Substitutions in a minibinder designed against propionyl-CoA carboxylase

The target was propionyl-CoA carboxylase from Acidobacteriota.

Target sequence: MRWVVRGGQSSHEVEVERQGDEFTVEIDGQRHELELVSLDGAVASLRFLATGRSLQITYHHGSNGSWRVTVGQREFDLEVLTPAEAVEAVSAARDSGPSRLMAPIPGKVVGVKVKPGDEVEPGQPLVVLEAMKMENELASDQAGKVAAIHVVAGDTVEGGELLVELE

Starting binder sequence: SAEELLQRYLNNPDFTFDDFLFELFFEYQDATDEEIEEIAEEFSEYLTEEEIRKFLYYMIGGFSPTVIIAGAIIAFIGFRRRRRR

Here is the predicted structure of the unmutated complex.
């Protein structure tokens, strides 16, 4: 079964096949084999067959394919959608509300390439972050109009911090 | 350890960069963002900018294939239960 998994500013097509308690997952052209070792309420244990590493996760299902997955001390917000739902979600975002550009990692804002009111295209660079002496151009995957900018050049930002809102 | 995994990556062509990130994720899943950034600074003498960027995205940005795979499996299980009537 194919899914579209979205997290942060990225989207991945993932194919999942199950046979008993074993799963074959293909992501980004790479194949992974896992075993569901246990499932008790909202806690699951998965074992990667190639490495023998086990992952214990706690998960919460939200609305519209939203999931919160906790691994160790880290929480991850994911959207897990069918291809049809992913197309519908893009259309709904265009019709109903602002997109948000979040910092994927901590860094220093080197520049802001847009102004409030600007029309932007998918993939157009909006903000440049410096992390570890590397410049990272951050772009929206959606077209839109810049509604608000929350940072200026010279600002230090944390991972997950809101940078730009599009409408 | 981060140093041991880095040496394994640098010295063993069969241990790929993706293998390296996978093992780092498991070893440092409880690390703070600051600890991950410190490790990235240590790696900067040995890795390319692109490799460091990918490391930071995977560890801090939440884009580890491990997490994505886990989410897809859990959604698959939940989807099948709802389809069962």
């Amino acid at each position: 079964m194919r899914w579209v998994v979205r997290g942060g500013q990225s989207s991945h097509e993932v194919e999942v096949e199950r046979q008993g308690d074993e799963f074959t997952v293909e992501i980004d052209g790479q194949r992974h084999e896992l075993e569901l070792v246990s499932l008790d309420g909202a806690v699951a244990s998965l074992r990667f067959l190639a490495t023998g590493r086990s992952l214990q996760i706690t998960y919460h299902h939200g609305s519209n394919g939203s999931w919160r997955v906790t691994v160790g001390q880290r929480e991850f917000d994911l959207e897990v959608l069918t291809p049809a739902e992913a197309v519908e979600a893009v259309s709904a975002a265009r019709d109903s509300g602002p997109s948000r550009l979040m910092a994927p990692i901590p860094g220093k804002v080197v520049g802001v390439k847009v102004k409030p009111g600007d029309e932007v295209e998918p993939g157009q660079p909006l903000v440049v972050l410096e992390a570890m002496k590397m410049e990272n151009e951050l772009a929206s995957d959606q077209a839109g109009k810049v509604a608000a900018i929350h940072v200026v050049a010279g600002d230090t930002v944390e991972g997950g911090e809101l940078l730009v809102e599009l409408e | 350890s981060a140093e041991e995994l880095l040496q394994r990556y640098l010295n063993n062509p069969d241990f790929t960069f993706d293998d390296f990130l996978f093992e780092l994720f498991f070893e440092y899943q409880d690390a703070t963002d600051e600890e991950i950034e410190e490790i990235a600074e240590e790696f900067s003498e040995y890795l390319t900018e692109e490799e460091i960027r990918k490391f930071l995205y995977y560890m801090i940005g939440g884009f580890s294939p491990t997490v994505i795979i886990a989410g897809a499996i859990i959604a698959f299980i939940g989807f099948r239960r709802r389809r069962r009537r």

All structures, and all judgments of whether binding rose, fell or held, were computed rather than measured.

In trial 1, once D18->L/V67->L was introduced, the binder became a weaker binder by prediction. Position 18 in helix 2 only grazed target Q30 either way. In helix 5, V67 had rested against the target's F76 and L78, whereas leucine kept only F76, perhaps fitting the site less well.

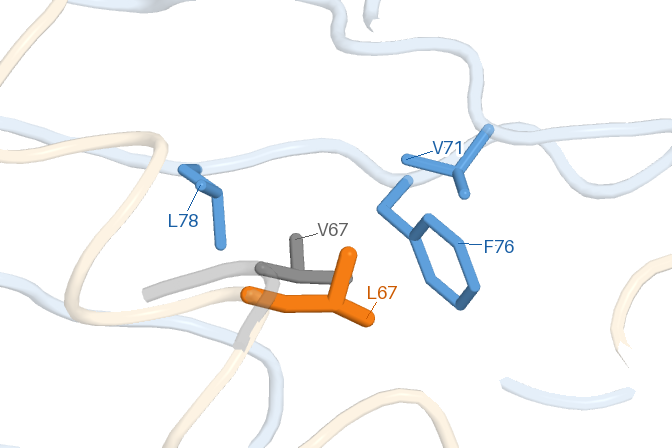
V67->L beside target F76 and L78, with the old side chain gray, the new one orange and target residues blue. Dashes in these pictures mark polar contacts in a single prediction; some don't hold up in repeat predictions, and the text doesn't count them.

In trial 2, I60->F/I74->V left predicted binding essentially unchanged and was not retained. In helix 4, F60 kept isoleucine's contacts with target I105 and P106 and added R74. In helix 5, the smaller V74 still reached the target's I57, Y59 and W67.

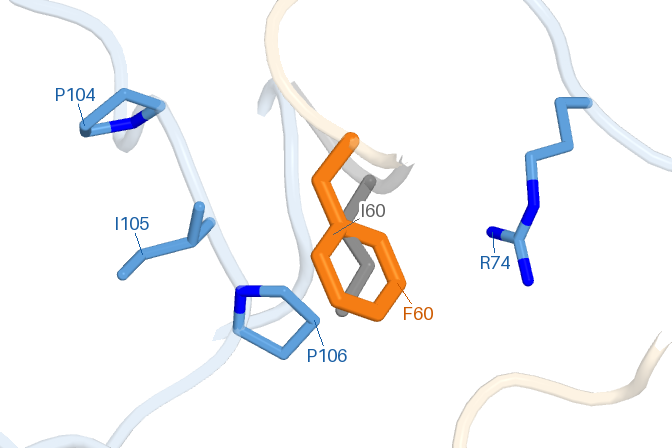
I60->F with target R74, I105 and P106.

In trial 3, the binder with R53->D/I74->W was predicted to underperform the parent sequence, and could not be placed reliably on the target. Binder R53 in helix 4 had hydrogen-bonded to target N136 and the E135 backbone. Aspartate may have been too short for this, or tryptophan too bulky for the site of I74.

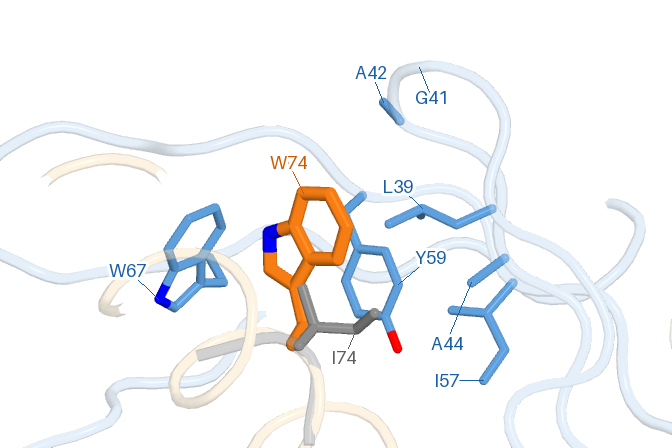
I74->W with target I57, Y59 and W67.

In trial 4, carrying F26->L/E37->M, the binder was probably stronger in the model, and it became the parent sequence. L26 in helix 2 preserved phenylalanine's contacts with the target's F48, R53 and L55. In helix 3, M37 lay against target M132, a nonpolar partner that glutamate had scarcely reached. The two contributions could not be separated.

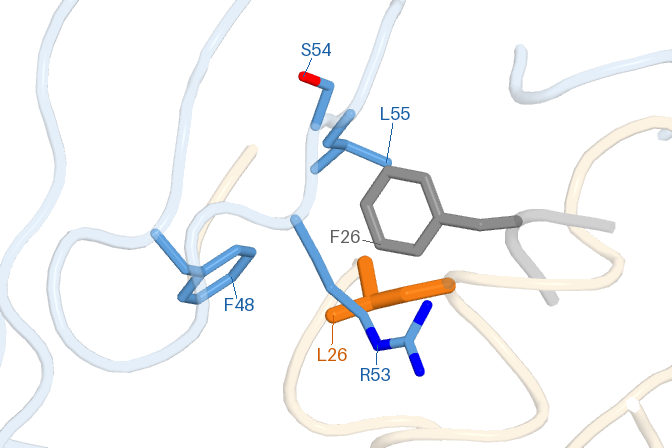
F26->L with target F48, R53 and L55.

In trial 5, the M59->L/I74->N variant's predicted grip on the target was far looser than before. Position 59 in helix 4 kept its backbone hydrogen bond to target R74. N74 lost target I57 and set a polar amide against Y59 and W67, plausibly a costly group to bury.

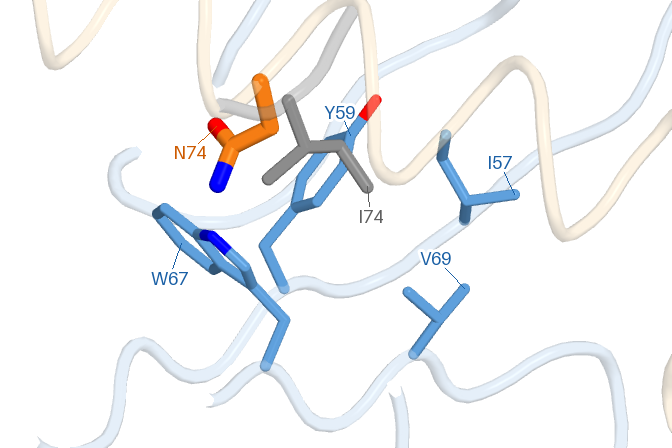
I74->N with target I57, Y59 and W67.

In trial 6, introducing Q29->V/R80->S lowered predicted affinity. Q29, in the loop after helix 2, had hydrogen-bonded to the target backbone at S54 and Q56. Valine, with no polar side-chain group, kept only a contact with target V71, which may explain the loss. Position 80 in helix 5 had no persistent partner before or after.

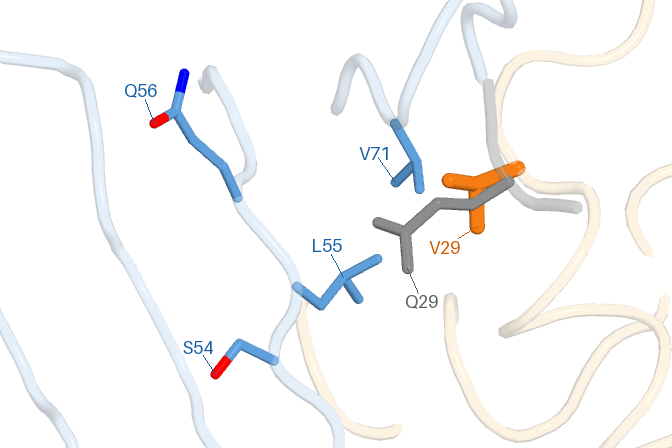
Q29->V with target S54, Q56 and V71.

In trial 7, A75->L/R82->Y greatly weakened predicted binding and left no dependable model of the complex. Both lay in helix 5, where R82 had merely brushed target H61. A75 had nestled among the target's W3, W67 and V80, possibly with no room for leucine.

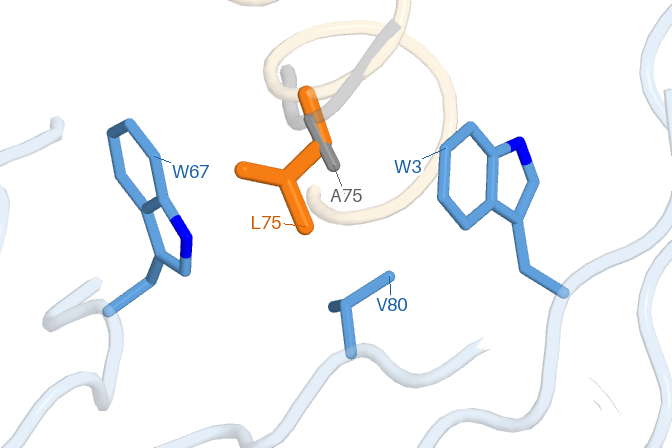
A75->L with target W3, W67 and V80.

In trial 8, the binder with E49->K/L56->H was predicted to fall far short of the parent sequence, and its position on the target was uncertain. In helix 4, E49 had contacted target M134, and L56 target I105. Reversing a charge or placing polar histidine on this hydrophobic patch could each have been disruptive.

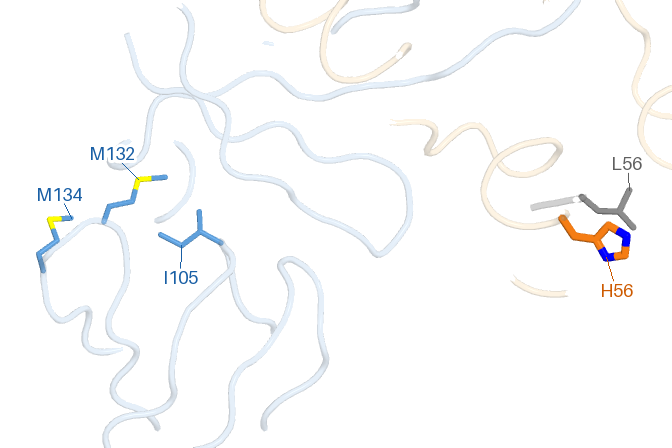
L56->H with target I105, M132 and M134.

In trial 9, carrying Y57->E/A72->T, the binder was probably weaker than the parent sequence in the model. Glutamate in helix 4 gave up tyrosine's packing against target P104 and I105. In helix 5, T72 touched the target's W3, V5 and V16 as well as V14, but lost alanine's backbone hydrogen bond to W3, perhaps through crowding.

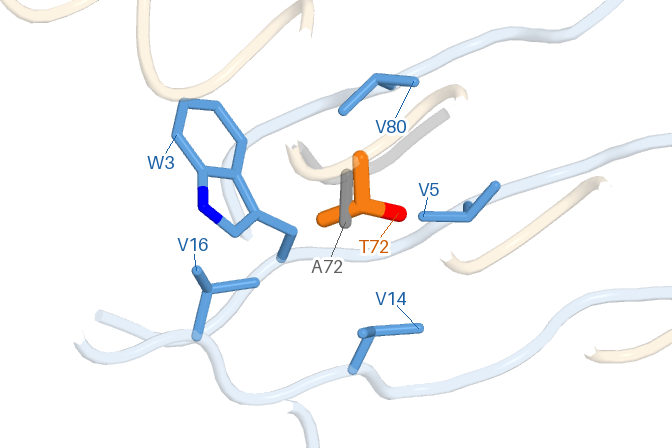
A72->T with target W3, V5, V14 and V16.

In trial 10, the I60->F/G71->M variant's predicted grip was tighter than before, and both substitutions were kept. F60 again added target R74. In helix 5, where glycine had made only glancing contact, M71 reached the target's Y59, W67, V69 and L78. Filling this hydrophobic space plausibly helped, as the earlier pair containing F60 was neutral, although neither substitution was tested alone.

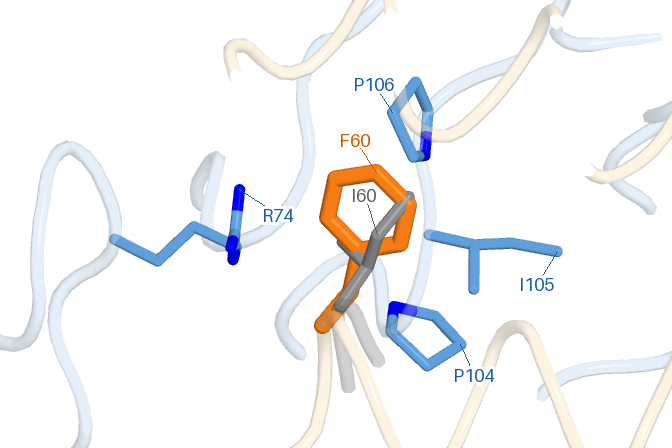
I60->F with target R74, I105 and P106.

In trial 11, once F22->L/G78->H was introduced, predicted binding became tighter, giving a new parent sequence. L22 in helix 2 retained target F48 but released H32. In helix 5, where glycine had lacked a steady partner, H78 lay against target Y59 and W67 and hydrogen-bonded to Y59. A polar ring may suit this aromatic patch, though both substitutions could have contributed.

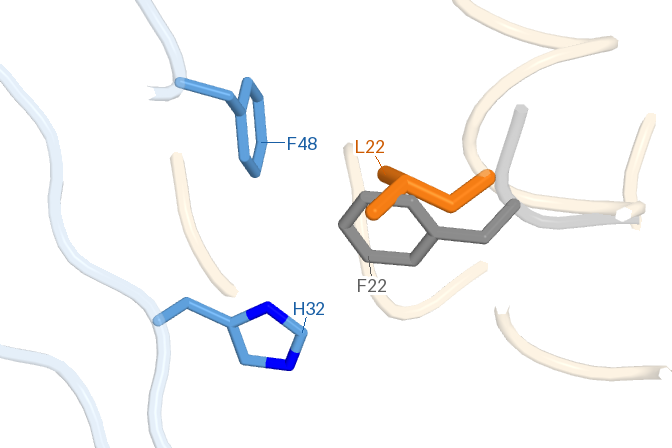
F22->L with target H32 and F48.

In trial 12, L26->A/I69->F sharply weakened predicted binding. A26 lost target F48 and L55, keeping only R53. In helix 5, F69 retained the target's V25, I27 and H32 but lost L34 and F48. Alanine was presumably too small and phenylalanine the wrong shape, and both withdrew from target F48.

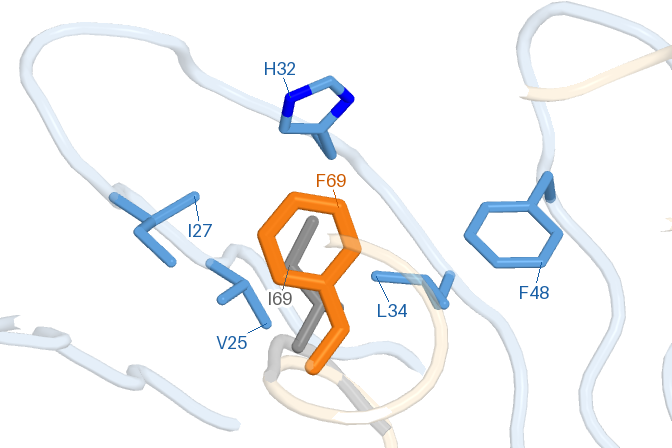
I69->F with target V25, I27, H32, L34 and F48.

In trial 13, the binder with L22->M/E27->Y roughly matched the parent sequence in predicted affinity and was not carried forward. In helix 2, M22 regained target H32, while Y27 gave up glutamate's salt bridge to target R53. These effects may have canceled, or both been minor.

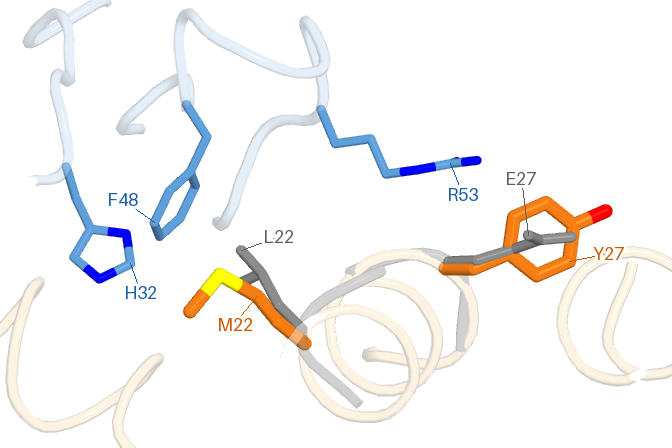
L22->M/E27->Y with target H32, F48 and R53.

In trial 14, carrying A72->S/I73->Y, the binder was predicted to be much weaker than the parent sequence. S72, like threonine earlier, lost the backbone hydrogen bond to target W3. Y73 exchanged the target's V25 and L34 for L36, and binder I77 lost its packing, suggesting that the larger ring unsettled helix 5.

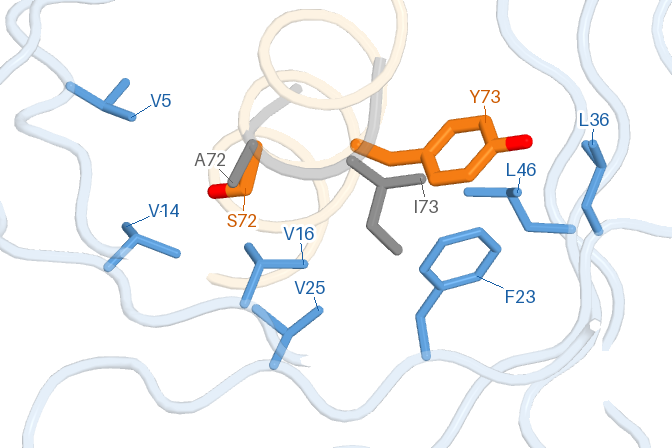
A72->S/I73->Y with target V14, F23, V25, L36 and L46.

In trial 15, the G62->S/F63->G variant's predicted grip was tighter than before, and it was adopted. In the loop before helix 5, S62 gained a contact with target G7 and a hydrogen bond to the D77 backbone. G63 largely gave up phenylalanine's contacts with target G7 and H12. Glycine's flexibility may have let serine settle, but their effects were not isolated.

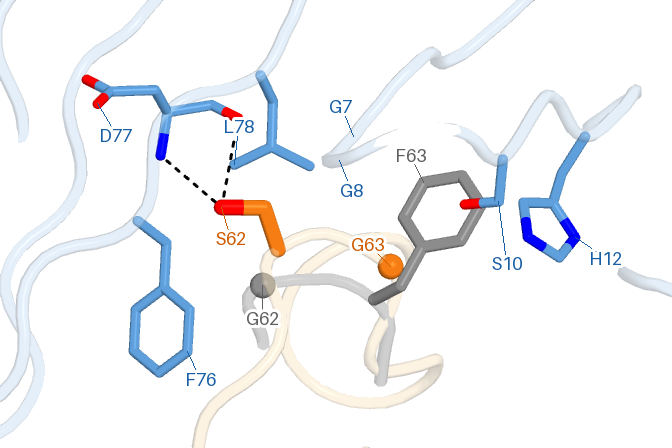
G62->S/F63->G with target G7, H12 and D77.

The best design combined F22->L/F26->L/E37->M/I60->F/G62->S/F63->G/G71->M/G78->H. It had a confidently modelled interface and was predicted to bind far better than the starting design.

Final binder sequence: SAEELLQRYLNNPDFTFDDFLLELFLEYQDATDEEIMEIAEEFSEYLTEEEIRKFLYYMFGSGSPTVIIAMAIIAFIHFRRRRRR

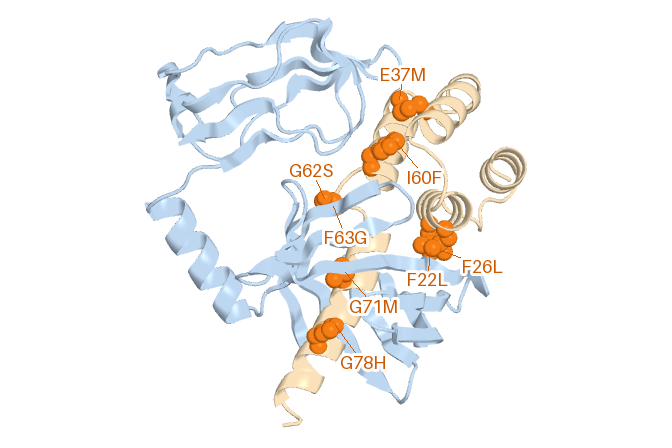
The final complex, with the target pale blue, the binder pale orange and side chains differing from the start as orange spheres.

With the caveat that substitutions were tried only in pairs, the predictions favored a closely fitted, hydrophobic helix 5 against the target's strands. On the binder, this meant valine at 67, isoleucine at 69 and 73, a branched aliphatic residue at 74, and alanine at 72 and 75, with M71 and H78 covering target Y59 and W67. Elsewhere, they favored binder L22 and L26 against target F48, M37 against M132, and L56, Y57 and F60 around I105. Hydrogen bonds from binder Q29, R53 and S62 complemented this packing. The predictions disfavored bulkier residues at binder positions 69 and 72 to 75, alanine at 26, and polar or charged replacements at 56, 57 and 74.